The target was the bacterial anti-sigma F factor antagonist: MLHYEIQGDSLIIYIKDELDHHAVTYLRETSDRLIEAGNVKNIVFDFKDVSFMDSSGIGLIMGRYKKVMFIGGKAAVTNVGNAVDRIFKISGLYKIIEKYDTIQEALYENRI

The starting design was a 92-residue minibinder: SDESLARLLSLLHDGFALFEDVKKNLSKDAKDKARDIIFKMFDVAEEVMDEVGDADEEDREELLEAAEDRLVVLIDRLEAIIEEDEEDRDDD

A model of the two together, with the target as the first chain:
Amino acid sequence: MLHYEIQGDSLIIYIKDELDHHAVTYLRETSDRLIEAGNVKNIVFDFKDVSFMDSSGIGLIMGRYKKVMFIGGKAAVTNVGNAVDRIFKISGLYKIIEKYDTIQEALYENRI
Amino acid sequence: SDESLARLLSLLHDGFALFEDVKKNLSKDAKDKARDIIFKMFDVAEEVMDEVGDADEEDREELLEAAEDRLVVLIDRLEAIIEEDEEDRDDD
């Protein structure tokens, strides 16, 4: 189930529990509709409640960043726990997107 | 492996960084072609990461290597688009 919030031109996606292949498939379709329907320039993925993630989670983030990157938009991750942080560091994802401790920090940096 | 995934994401970053570096000098047609190449690169990466999530360890490495090969081809195409556009802009 996708929980989200829109603040200005920022879409905030609250990822719940496990971000595995099945969850990613569902989230991809729904988030794409939100991005295309709204005036979304920036995307924030919140990992506060995430207990598990596989490689498809990285694909989800990159695929959503793709949709805004050519209009100067950004993608960010927030509240990343140690296990998930290790995966993002090793994969090189932080070369492509930003990490912030909190959603409010991400929203502030993206609005400037 | 972790190294294979890192190479894949590095290729994505390199392709997009190359485009960002030259985009102001590209014609509209070349920009459109380059954008399509970059979209394809991200699509390839997203698809393989879905496949890897569902694959055995042995198959995972094959999938990542094949995706890397495809990204290299796409980067070569991107570079060719840029070079051809520069030659066209320098015409008399």

The site on the target was mostly helical. It included a nonpolar stretch around I58, G59, M62 and L93, the basic residues R28, R64 and K66, the polar H21 and S55, and a loop bearing M69 and F70. The binder met it with helices 1 and 2.

All structures and outcomes here were computed, so prediction rather than experiment decided each verdict. Each design was made from, and compared with, the best one so far, called the incumbent.

## Design 1: positions 38, 50 and 52

The edits, all in helix 2, were I to N at position 38, D to G at position 50 and V to E at position 52. I38 had rested on target F70, D50 had touched target H21 and formed a salt bridge with R28, and V52 had grazed target S55.

The predicted effect was strongly negative. No reliable complex emerged, so new contacts could not be read. Losing a nonpolar contact, losing a charge pair or loosening the helix with glycine could each have contributed.

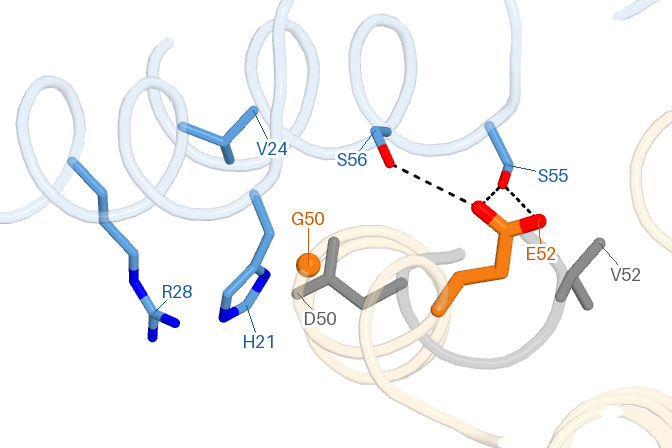
Binder edits D to G at 50 and V to E at 52 near target H21, R28 and S55, with old side chains gray, new ones orange and target residues blue. These views use one predicted model apiece and draw its polar contacts as dashes; the text follows the consensus of the predictions, so the two can differ.

## Design 2: positions 13, 44 and 49

This design combined H to Y at position 13, V to I at position 44 and M to F at position 49. H13 had touched target K95, while V44 had no persistent partner. M49 had lain against target S55, I58, G59 and M62, with a backbone hydrogen bond to S55.

The combination was predicted to impair binding severely, and the binder could not be placed with confidence. Every edit added bulk, so crowding was plausible, but none could be blamed individually.

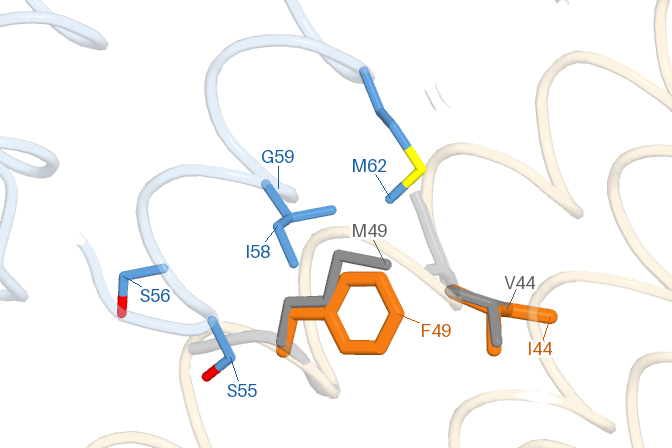
M to F at 49 and V to I at 44, with target S55, I58, G59 and M62.

## Design 3: position 42

The edit was F to I at position 42, where the helix 2 ring had packed against target M62, Y65, K66 and M69.

This alone was predicted to be highly damaging, leaving no trustworthy binding arrangement. Isoleucine is also hydrophobic, but shorter and branched near the backbone, so the patch probably needed the reach and flat face of the ring.

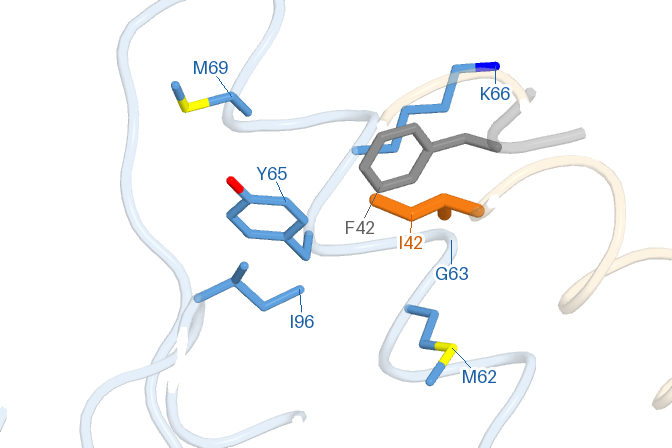
F to I at 42, among target M62, Y65, K66 and M69.

## Design 4: position 53

Next came G to A at position 53 in helix 2. The glycine had only brushed target D54 and S55.

The edit was predicted to be advantageous, and this design became the incumbent. A53 packed against target D54 and made a backbone hydrogen bond to S55, although binder M49 lost touch with target I58. The methyl group probably filled a small gap while steadying the helix, which alanine favors more than glycine does.

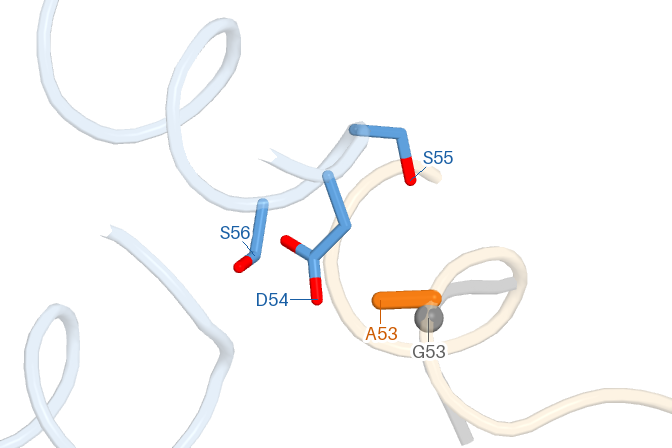
G to A at 53, beside target D54, S55 and S56.

## Design 5: position 50

D to S at position 50 replaced the acid that had paired with target R28 and touched H21.

The predicted effect was negative. S50 hydrogen-bonded to H21, but the salt bridge disappeared, as did the hydrogen bond from binder D54 to H21. A neutral hydroxyl was apparently a poor substitute for a negative charge facing arginine.

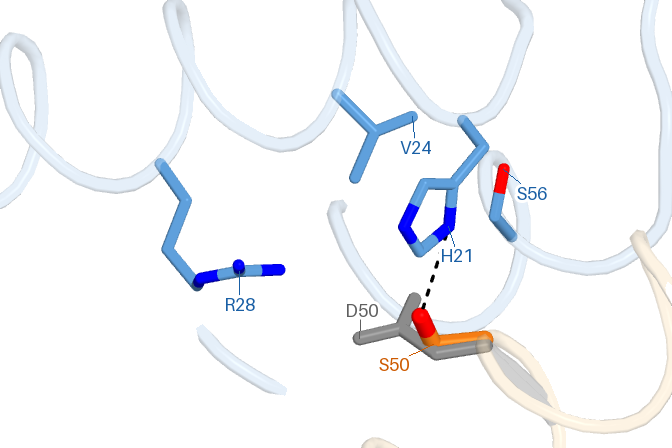
D to S at 50, near target H21 and R28.

## Design 6: position 54

The edit was D to K at position 54 in helix 2. This binder aspartate had packed against target H21 and hydrogen-bonded to it.

The charge reversal was predicted to be tolerated, and the incumbent stayed. K54 still touched H21, without the hydrogen bond, while binder D50 lost its H21 contact. Neither that bond nor the acid seemed essential.

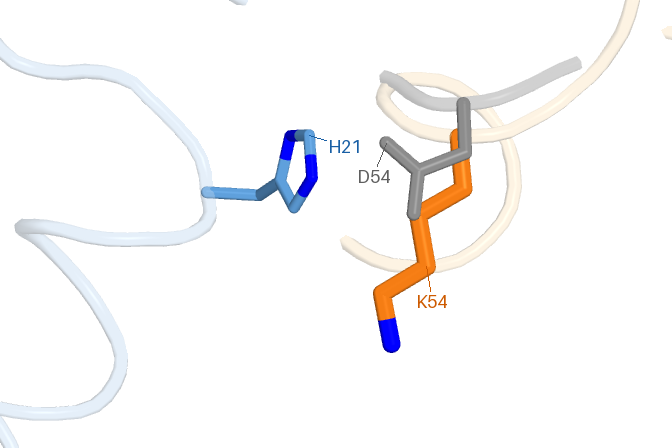
D to K at 54, beside target H21.

## Design 7: position 54

D to A at position 54 trimmed the same partner of target H21 to a methyl group.

Predicted binding was essentially unchanged. A54 made no lasting contact with the target, suggesting that this side chain contributed little to the incumbent's interface.

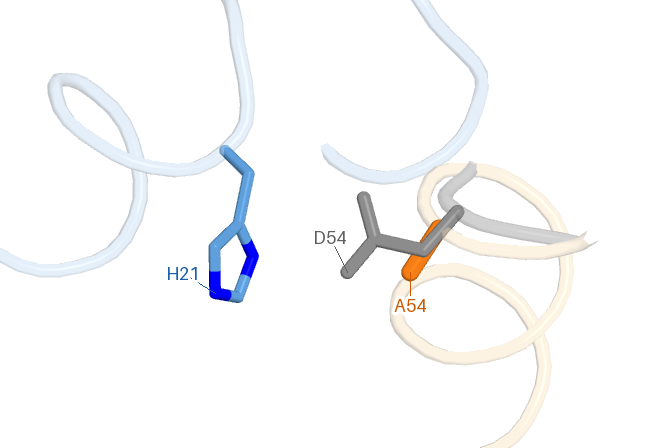
D to A at 54, with target H21.

## Design 8: position 9

In helix 1, the edit was L to V at position 9. The leucine had reached target M62, S91, L93 and I96.

Valine was predicted to improve binding and joined A53 in the new incumbent. V9 kept S91 and I96, gave up M62 and L93, and touched G92. The shorter nonpolar side chain may have let the helix settle more comfortably, though the contacts alone did not explain the gain.

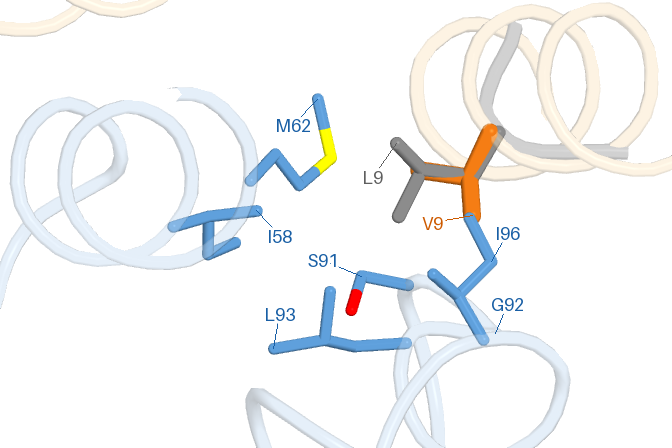
L to V at 9, near target M62, S91, G92, L93 and I96.

## Design 9: position 6

A to R at position 6 lengthened a helix 1 residue that had scarcely reached target I90 and S91.

The predicted effect was neutral, so the edit was not kept. R6 packed against I90 and hydrogen-bonded to the target backbone at K89 and I90. Binder S10 also bonded to target K95, and M49 regained I58. The cost of ordering and desolvating an arginine may have offset these additions.

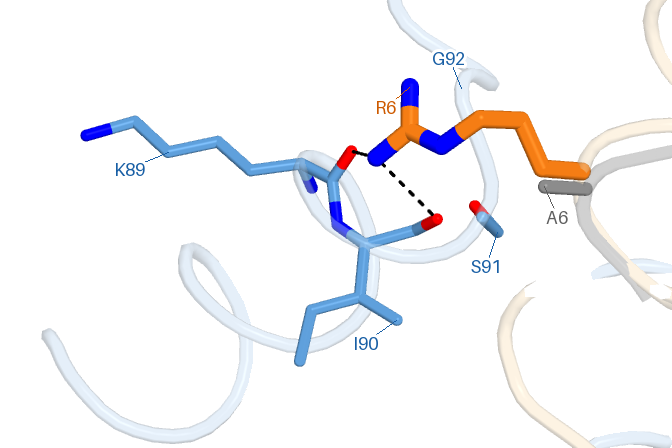
A to R at 6, near target K89, I90 and S91.

## Design 10: position 35

The edit was R to Y at position 35, where the helix 2 arginine had leaned on target F70.

Tyrosine was predicted to be damaging. It still met F70, but helix 1 lost contacts: V9 with target I96, L12 with M62 and F16 with F70. A rigid ring may have shifted the binder where a flexible, positive side chain could adapt to the aromatic face.

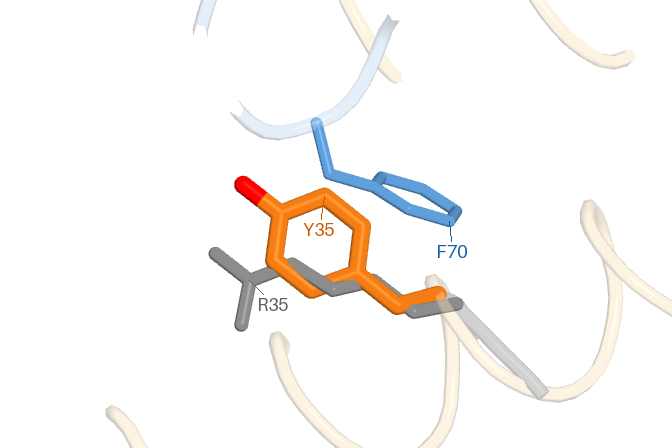
R to Y at 35, against target F70.

## Design 11: position 19

F to Y at position 19 added a hydroxyl to a helix 1 ring that had touched target F70.

It was predicted to be tolerated, with no gain to carry forward. Y19 kept the contact, presumably because the ring did the packing in both cases.

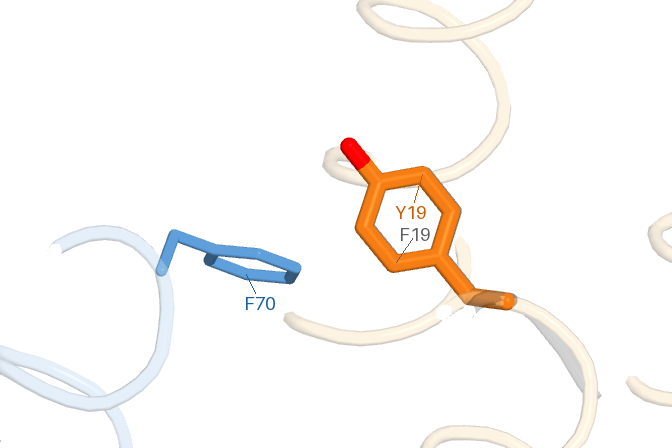
F to Y at 19, against target F70.

## Design 12: position 16

The edit was F to M at position 16 in helix 1, whose ring had rested on target M69 and F70.

The prediction showed no real change, and the incumbent stood. M16 kept M69, left F70 and reached target Y65 and I96. A flexible hydrophobic chain seemed to trade one patch for a comparable one.

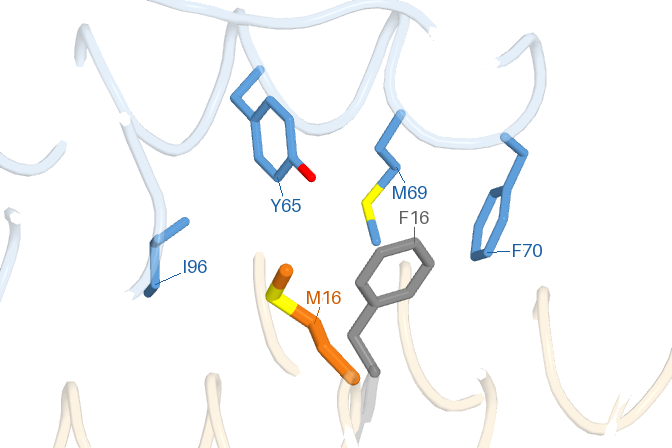
F to M at 16, among target Y65, M69, F70 and I96.

## Design 13: positions 12, 49 and 54

The edits were L to G at position 12 in helix 1, M to F at position 49 and D to R at position 54. L12 had touched target M62. M49 had packed against target S55, G59 and M62, with its backbone bond to S55, and binder D54 had bonded to target H21.

Together they were predicted to improve binding, and all three entered the incumbent. G12 had no stable contact, F49 exchanged M62 for I58 while keeping S55 and G59, and R54 lay against H21. Binder L5 gained target I58, A6 gained S91, V9 moved from S91 and G92 to L93, and D50 lost H21.

Removing the leucine may have made room for the ring and reseated helix 1, but no edit could be credited alone. F49 had also appeared in design 2, so its value could not be read from either combination.

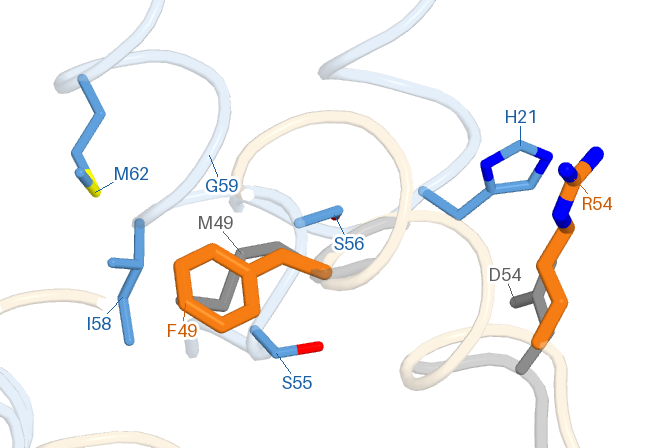
M to F at 49 and D to R at 54, with target H21, S55, I58, G59 and M62.

## Design 14: positions 6, 16 and 39

This design joined A to R at position 6, F to M at position 16 and F to S at position 39. A6 had touched target S91, F16 had touched M69 and F70, and F39, in helix 2, had touched K66.

The set was predicted to be tolerated and was not adopted. R6 again bonded to the backbone of target K89 and I90, M16 added Y65 and K66, and S39 hydrogen-bonded to K66. Binder E20 gained target M69, but L5 lost S91, F19 lost F70 and F42 lost M69. Gains and losses may have cancelled.

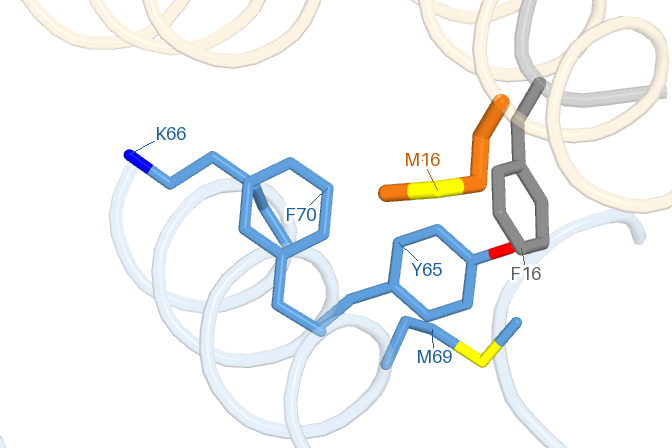
F to M at 16, with target Y65, K66, M69 and F70.

## Design 15: position 38

I to V at position 38 shortened a side chain that had packed against target F70.

The predicted effect was negligible, leaving the incumbent in place. V38 still reached F70, and binder E46 gained a salt bridge to target K66. The smaller branched residue was apparently enough here.

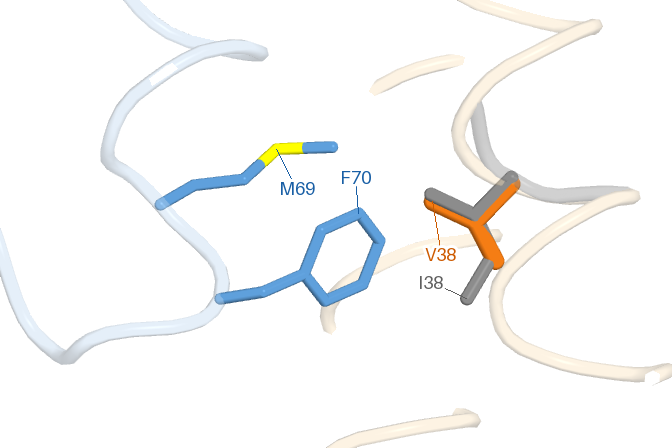
I to V at 38, near target M69 and F70.

## Design 16: position 35

R to K at position 35 revisited the arginine lying on target F70.

Lysine was predicted to be tolerated, though no better. It kept the F70 contact, and binder E46 again paired with target K66. Set beside the tyrosine result, this suggested a preference for a long, flexible, positive side chain.

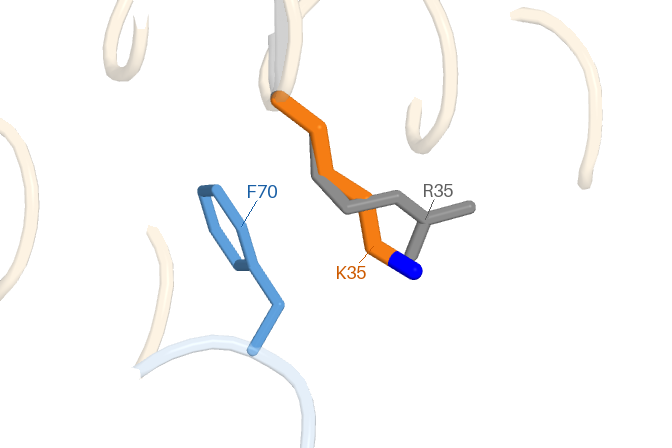
R to K at 35, against target F70.

## Design 17: position 39

F to S at position 39 was now tested alone, removing the ring that had lain along target K66.

Predicted binding stayed about level, and the incumbent was retained. S39 still touched K66. Unlike F42, this aromatic residue appeared dispensable.

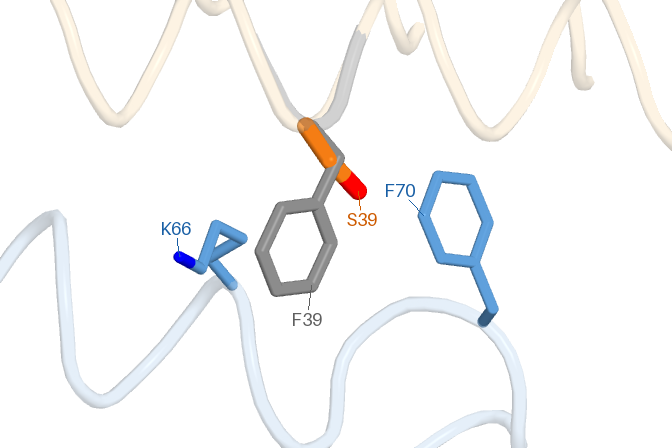
F to S at 39, with target K66 and F70.

## Design 18: positions 38, 52 and 53

The edits were I to M at position 38, V to L at position 52 and A to I at position 53. I38 had met target F70, V52 had skimmed target S55, and A53 had made its backbone bond to S55.

The predicted effect was strongly negative, and no dependable complex was obtained. Isoleucine may have been too large for the space that suited alanine, but the accompanying edits left this uncertain.

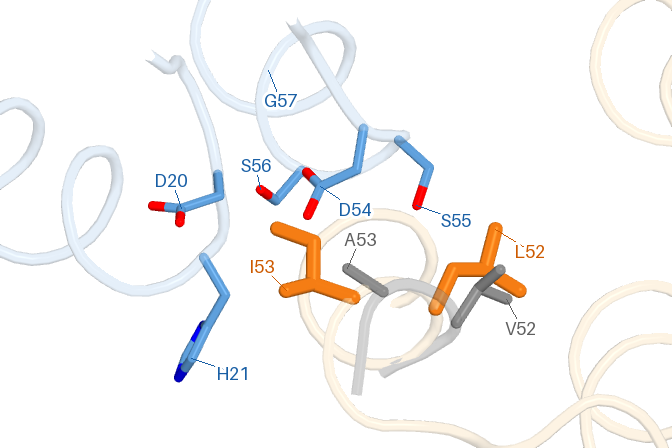
A to I at 53 and V to L at 52, laid onto the incumbent's pose near target D54, S55 and S56.

## The final design

Design 13 was the best overall: SDESLARLVSLGHDGFALFEDVKKNLSKDAKDKARDIIFKMFDVAEEVFDEVARADEEDREELLEAAEDRLVVLIDRLEAIIEEDEEDRDDD

It carried V9, G12, F49, A53 and R54. It was predicted to bind far better than the starting design, with a confidently modelled interface.

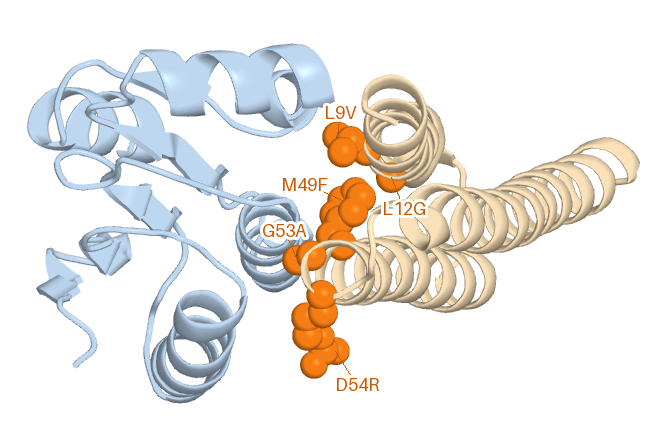
The final complex, with the target pale blue, the binder pale orange and side chains differing from the start as orange spheres.

## What the predictions favored

The predictions favored a hydrophobic core on helix 2, above all an aromatic ring at binder position 42 against target M62, Y65, K66 and M69. A large nonpolar residue at 49 covered target I58 and G59, with phenylalanine succeeding alongside G12 and R54. Alanine at 53 suited the approach to target S55, and valine at 9 suited the region around target L93.

Acids complemented the target's basic residues. Binder D50 paired with R28, E46 with R28 and R64, and D43 with K66, although only D50 was tested. Around target F70, the predictions accepted F or M at binder position 16, F or Y at 19, I or V at 38, and R or K at 35. Positions 6, 39 and 54 were permissive, and extra hydrogen bonds did not by themselves improve predicted binding.

The edits to avoid were replacing the ring at 42 with isoleucine, removing the charge at 50, placing tyrosine at 35 and, less certainly, adding bulk at 52 and 53.